Researcher: What surface does the nanobody cover on this Activator of Hsp90 ATPase homolog 1-like family protein from Bacilli?

Target: MKHIKKEFLLNCKPEEAWQLVVDRNKYEKWAFAFQEGSTYTGDMGLNETISFADGSGDGLVSKVVVFDPEKEIKFSFLGEVTSGKYVEVPAFADMLEHYIFEPVGNQTKMFVDVAMDDEYYDMMNEMWDQAGIELIKLSN

Starting nanobody: EVQLVESGGGLVQPGRSLTLSCAASGFTISNYPVGWYRQAPGKQRELVAAIYREIIVYADSVKGRFTISRDNAKNSIYLQMNSLRPEDTALYYCAAWRIATGRLYWGQGTQVTVSS

The two are predicted to dock like this:
């Protein structure tokens, strides 16, 4: 299990930076860096179920385990949806996705910590750098 | 259905070259991270090279010797392997990663054996 850790300096205040994650329309504008059609369903809130998906309706099912508006959000992963069917995947329990937002003057430093299997690290690490570029663009 | 079919493996002498091919069907290869993994007997499968959009990654052990390429018209990827060494001996898999579902799709593999 490897951790991807990134810092992005966003040109907006934490309330706007937060919206890049919790507003689905804004999330889609940077999440395409991972895969065309990347989106989510569900309402962001503590203990809520969030499905990260592509345009096919297939996706990863997560739970919001930390939710501190404008400051911190963390997802743990439970399983997947394939062809409309949820399947629990116990191996996903070691995955995580964690964002922290810190104000720096009129800007926001966004910290990202994503834990995943070693096989996925190299490509996903590069894709997070591309996502960071898109996040910074959207913050302007 | 997603399919990945590798070809081009074989027995070669050290210092020689091989080109591996992977033909994909059931998805558009340019829309996903795709690449080559290898597994030697008794070892864990490791990434060799991957390509996605403008991103190309290589394992340190193959940098400068191997080149990944993609042909979108043929829905295929290739691995040019130059200056082959005995430690490159492995079963080579083509793989595609569908990030939204967390799935990695695998081909059946093609054997590369580098021996005198």
């Amino acid at each position: 299990m490897k951790h991807i850790k990134k810092e992005f300096l966003l040109n907006c205040k934490p309330e706007e930076a937060w919206q890049l994650v919790v507003d689905r329309n804004k999330y889609e504008k940077w999440a395409f860096a991972f895969q065309e059609g990347s989106t989510y369903t569900g309402d962001m809130g503590l203990n809520e179920t969030i499905s990260f998906a592509d345009g096919s309706g297939d996706g990863l099912v997560s739970k919001v385990v930390v939710f501190d508006p404008e400051k911190e959000i963390k997802f743990s992963f439970l399983g997947e949806v394939t062809s409309g069917k949820y399947v629990e995947v116990p191996a996903f329990a070691d995955m995580l996705e964690h964002y922290i937002f810190e104000p720096v003057g009129n800007q926001t430093k966004m910290f990202v910590d994503v834990a995943m299997d070693d096989e996925y690290y190299d490509m996903m690490n590069e894709m997070w750098d591309q996502a960071g570029i898109e996040l910074i663009k959207l913050s302007n | 259905e997603v399919q990945l079919v590798e070809s081009g493996g074989g027995l070669v002498q050290p210092g020689r070259s091989l080109t591996l091919s992977c033909a994909a069907s059931g998805f558009t290869i340019s829309n996903y991270p795709v690449g080559w993994y290898r597994q030697a007997p008794g070892k864990q499968r490791e990434l060799v090279a991957a390509i996605y959009r403008e991103i190309i990654v290589y394992a340190d052990s193959v940098k400068g010797r191997f080149t990944i390429s993609r042909d979108n018209a043929k829905n295929s990827i290739y691995l040019q392997m130059n200056s082959l060494r005995p430690e490159d001996t492995a079963l080579y898999y083509c793989a595609a990663w569908r990030i939204a579902t967390g799935r990695l799709y695998w081909g059946q593999g093609t054997q590369v054996t580098v021996s005198s």

Modeller: It covers a helical patch of methionines and aromatic residues, edged with acidic side chains, and the neighboring strands. The structures and outcomes are all predictions, with no affinity measurements behind them. Numbering runs sequentially along each chain, without an antibody scheme.

Researcher: What does G102L in CDR3 do?

Modeller: It ranks better and becomes the working design. The glycine only grazes target L60 and Y120, whereas leucine nestles against both and M95, and its backbone hydrogen-bonds to Y120. It probably fills a hydrophobic space that glycine leaves empty.

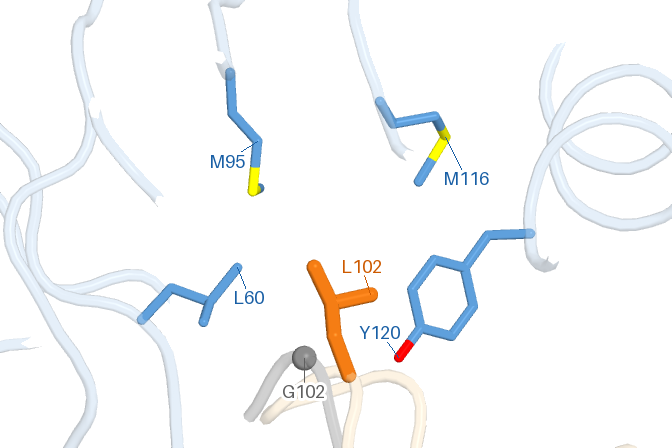
G102L beside target L60, M95 and Y120, with the old side chain gray, the new orange and target residues blue. Dashes in these pictures mark polar contacts in a single prediction; a bond that most other predictions lack is treated as absent in the text.

Researcher: And I51M/R53V/A100T, across CDR2 and CDR3?

Modeller: That round ranks far worse. Binder position 51 stays marginal, and threonine adds hydrogen bonds to target Q35 and D54. Valine, however, loses the arginine's hydrogen bonds to the backbone of target F32 and A33. That loss may outweigh the gains, though no edit is isolated.

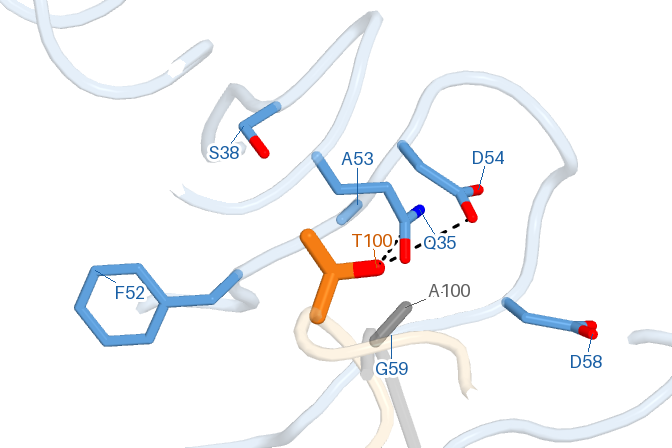
A100T with target Q35, S38, A53 and D54.

Researcher: How about Y52A/R53Y/I55Y, all in CDR2?

Modeller: The calculation strongly disfavors it. Alanine gives up the hydrogen bond to target F34, and binder Y53 rests against target F32 without the arginine's backbone bonds. Binder Y55 trades target M123, E126 and M127 for Q130 and E134. These new contacts seem a poor exchange for the backbone bonds.

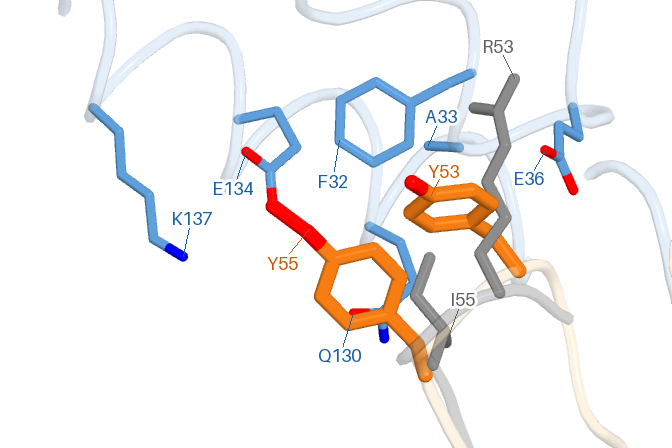
I55Y and R53Y near target F32, Q130 and E134, with the old binder laid onto the new pose.

Researcher: What comes of R53Y/R98G/L104A?

Modeller: It ranks far worse. The edits remove binder R53's bonds to the target backbone, R98's salt bridges to target D54 and D58, and L104's contact with target E119 and Y120. The new complex cannot be placed reliably, so what replaces those contacts is unknown.

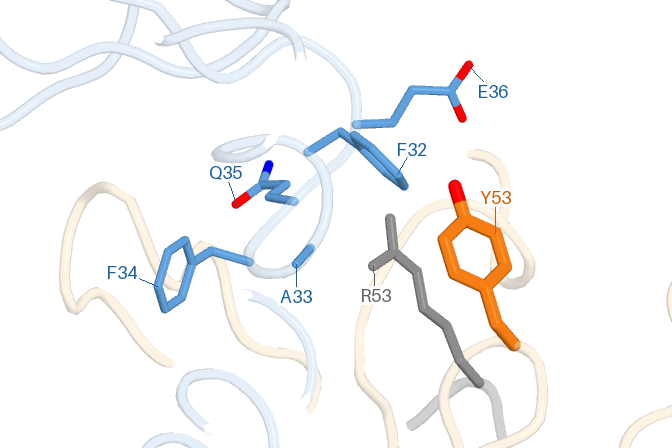
R53Y with target F32, A33 and E36.

Researcher: What about E54G in CDR2?

Modeller: The ranking is about the same, and the working design keeps its glutamate. Neither residue holds a lasting contact with the target, which may explain the indifference.

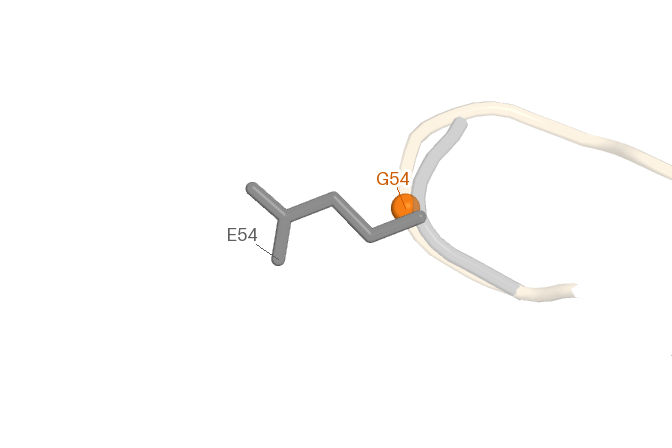
E54G, with no target residue close enough to draw.

Researcher: How does W97M in CDR3 fare?

Modeller: It is favored by the calculation and joins G102L in the working design. Tryptophan lies against target Y120, M123 and M127, while methionine keeps only Y120, and binder V57 gains target E126. A flexible hydrophobic chain may settle more easily here, but the contacts don't clearly explain the improvement.

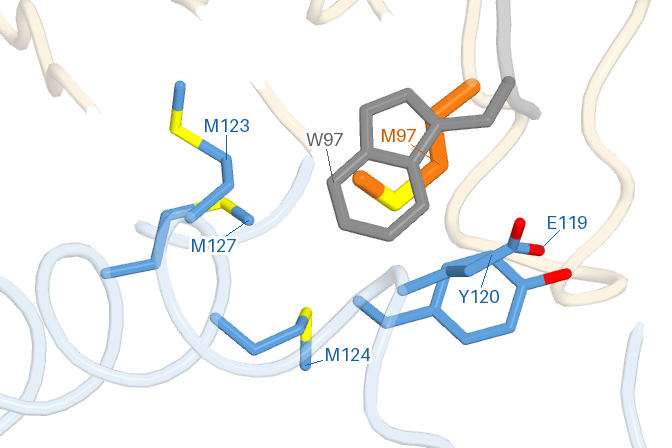
W97M beside target Y120, M123 and M127.

Researcher: And Y52F/I55V/L102F?

Modeller: This combination ranks far worse. Binder F52 lacks the hydroxyl for bonding to the backbone of target F34, and the shorter V55 touches target Q130 instead of M123, E126 and M127. Binder F102 still meets target L60 and M95 and adds F77 and M116. The CDR2 losses are plausible causes, but the bulkier ring at 102 could also contribute.

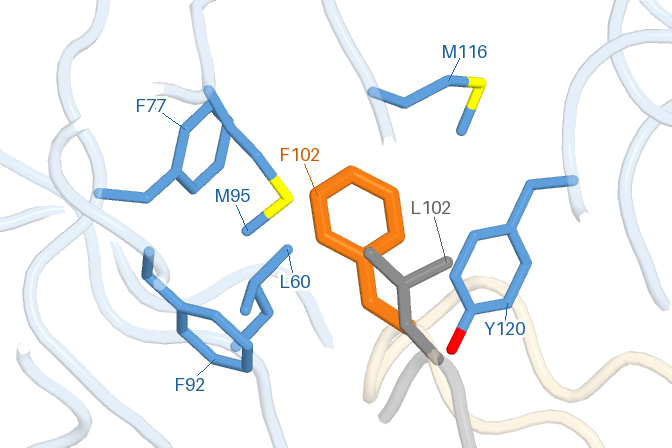
L102F among target L60, F77, M95 and M116.

Researcher: What does Y52H do alone?

Modeller: It ranks worse. Histidine preserves the hydrogen bond to the backbone of target F34 and the contacts with M123 and M127, but no longer lies snugly against F34. The larger tyrosine ring probably fits this hydrophobic patch more fully.

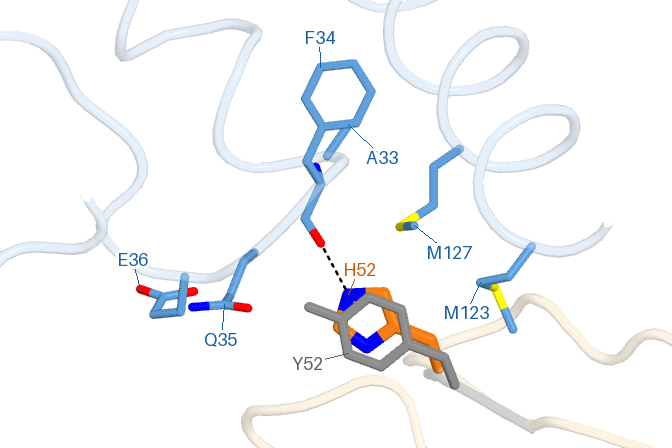
Y52H with target F34, M123 and M127.

Researcher: How does a round with A100P in CDR3 go?

Modeller: The calculation disfavors it. Alanine makes backbone hydrogen bonds with target Q35 and L60. Proline touches target F52, A53 and D54 but loses both bonds, plausibly because it lacks an amide hydrogen and constrains the loop.

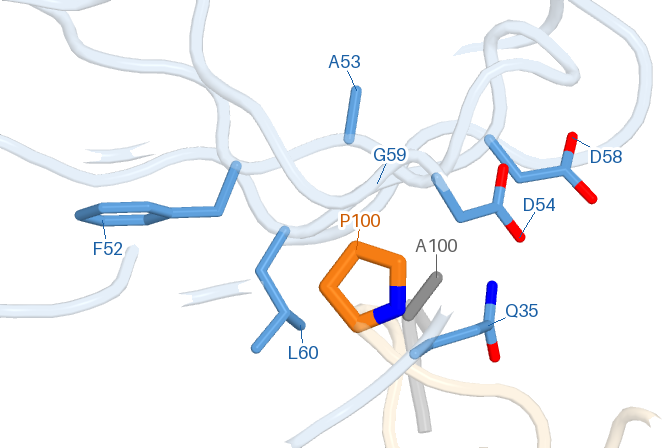
A100P near target Q35, F52, D54 and L60.

Researcher: And I99V next door?

Modeller: It comes out about level, so isoleucine stays. Valine retains target F34 and M127, drops M124 and picks up Q35, including a backbone hydrogen bond. Either branched hydrophobic residue appears adequate.

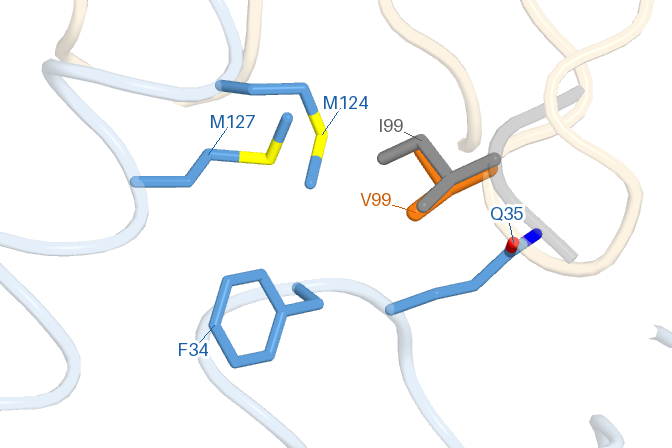
I99V with target F34, Q35, M124 and M127.

Researcher: What happens with P33W in CDR1?

Modeller: The design ranks worse. Proline sits against target M123, while tryptophan reaches E126 and M127 and hydrogen-bonds to the backbone of F34. Binder Y52 loses its own bond to that backbone, and framework Y37 loses its bond to target E119. The big ring seems to displace useful contacts.

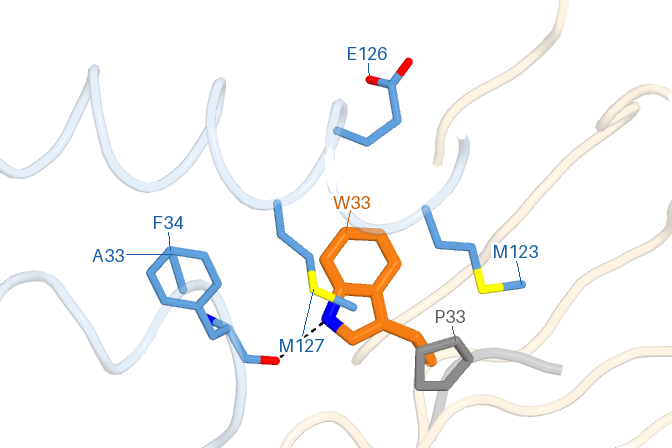
P33W beside target F34, M123, E126 and M127.

Researcher: What about N31T/P33V/M97W?

Modeller: It ranks better, and all three edits enter the working design. Binder position 31 has no stable contact either way, and valine keeps the proline's contact with target M123. The restored tryptophan extends from target Y120 to M123 and M124, while binder L102 gains target M116. Since methionine is favored in the earlier background, the preference at 97 may depend on CDR1, but no single edit can take the credit.

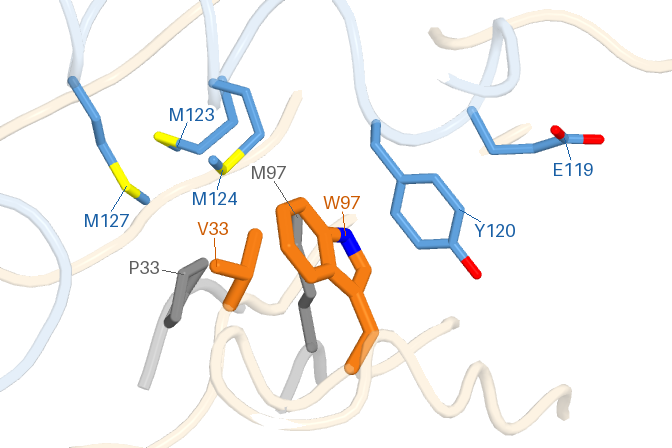
M97W and P33V with target Y120, M123 and M124.

Researcher: And I51L in CDR2?

Modeller: The ranking hardly moves, and the edit isn't carried forward. Both side chains merely brush target M123, so the interface probably has little to gain or lose.

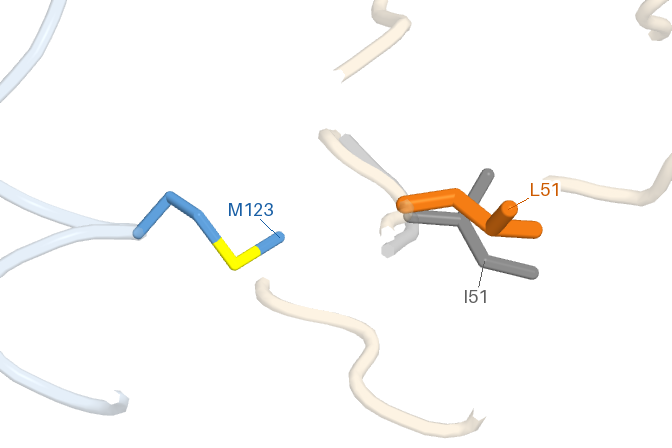
I51L near target M123.

Researcher: How does Y52L compare?

Modeller: It is strongly disfavored by the calculation. Leucine keeps target M123 and M127 and adds E126, but its side chain cannot hydrogen-bond to F34. Binder R53 also loses its bond to target A33. Hydrophobic contact alone seems insufficient here, consistent with the milder penalty for histidine, which keeps the F34 bond.

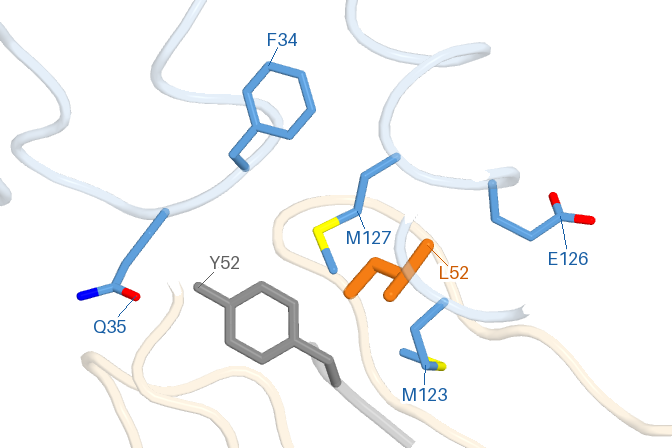
Y52L beside target F34, M123, E126 and M127.

Researcher: What does R98S/T101I/L104P do in CDR3?

Modeller: That round ranks far worse. Serine forfeits the salt bridges to target D54 and D58, isoleucine keeps D58 but loses G59, and proline keeps Y120 but loses E119. Removing a positive charge from this acidic patch is a likely cost, though proline may also distort the loop.

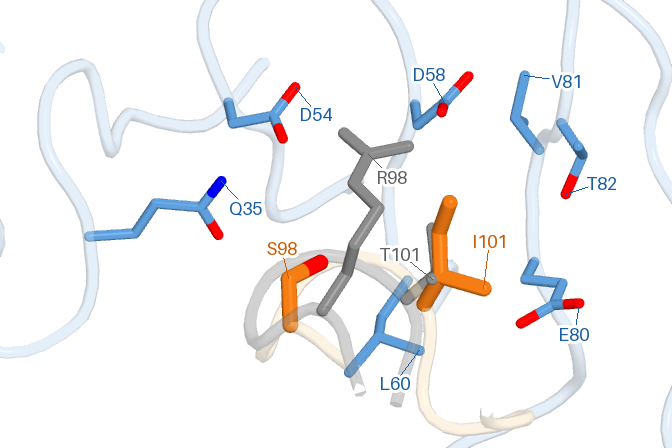
T101I and R98S near target Q35, D54 and D58.

Researcher: Which design is best overall?

Modeller: The one carrying N31T/P33V/G102L, with the original W97 restored. It ranks far better than the start, and its interface is predicted with confidence.

Final nanobody: EVQLVESGGGLVQPGRSLTLSCAASGFTISTYVVGWYRQAPGKQRELVAAIYREIIVYADSVKGRFTISRDNAKNSIYLQMNSLRPEDTALYYCAAWRIATLRLYWGQGTQVTVSS

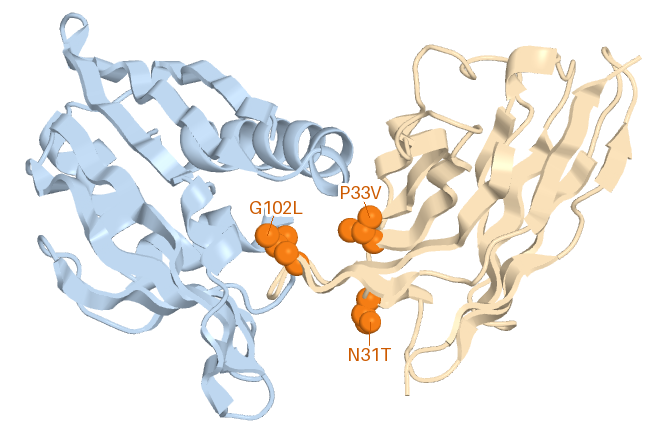
The whole final complex, with the target pale blue, the binder pale orange and side chains that differ from the start as orange spheres.

Researcher: So what does this target want from a binder?

Modeller: The predictions favor hydrophobic contact framed by hydrogen bonds to the target's backbone. Single edits support leucine at binder position 102 against target L60, M95 and Y120, and tyrosine at 52, bonding to target F34 while covering M123 and M127. They also favor alanine over proline at binder position 100 and accept isoleucine or valine at 99. Position 97 takes tryptophan or methionine, apparently depending on its surroundings.

Combined edits suggest, less firmly, keeping binder R53 for the backbone of target F32 and A33, R98 for target D54 and D58, and the aliphatic I55 and L104 along the target's helix. The calculation disfavors bulky tryptophan at binder position 33 and every tested replacement of Y52, while the single edits at 51 and 54 offer little.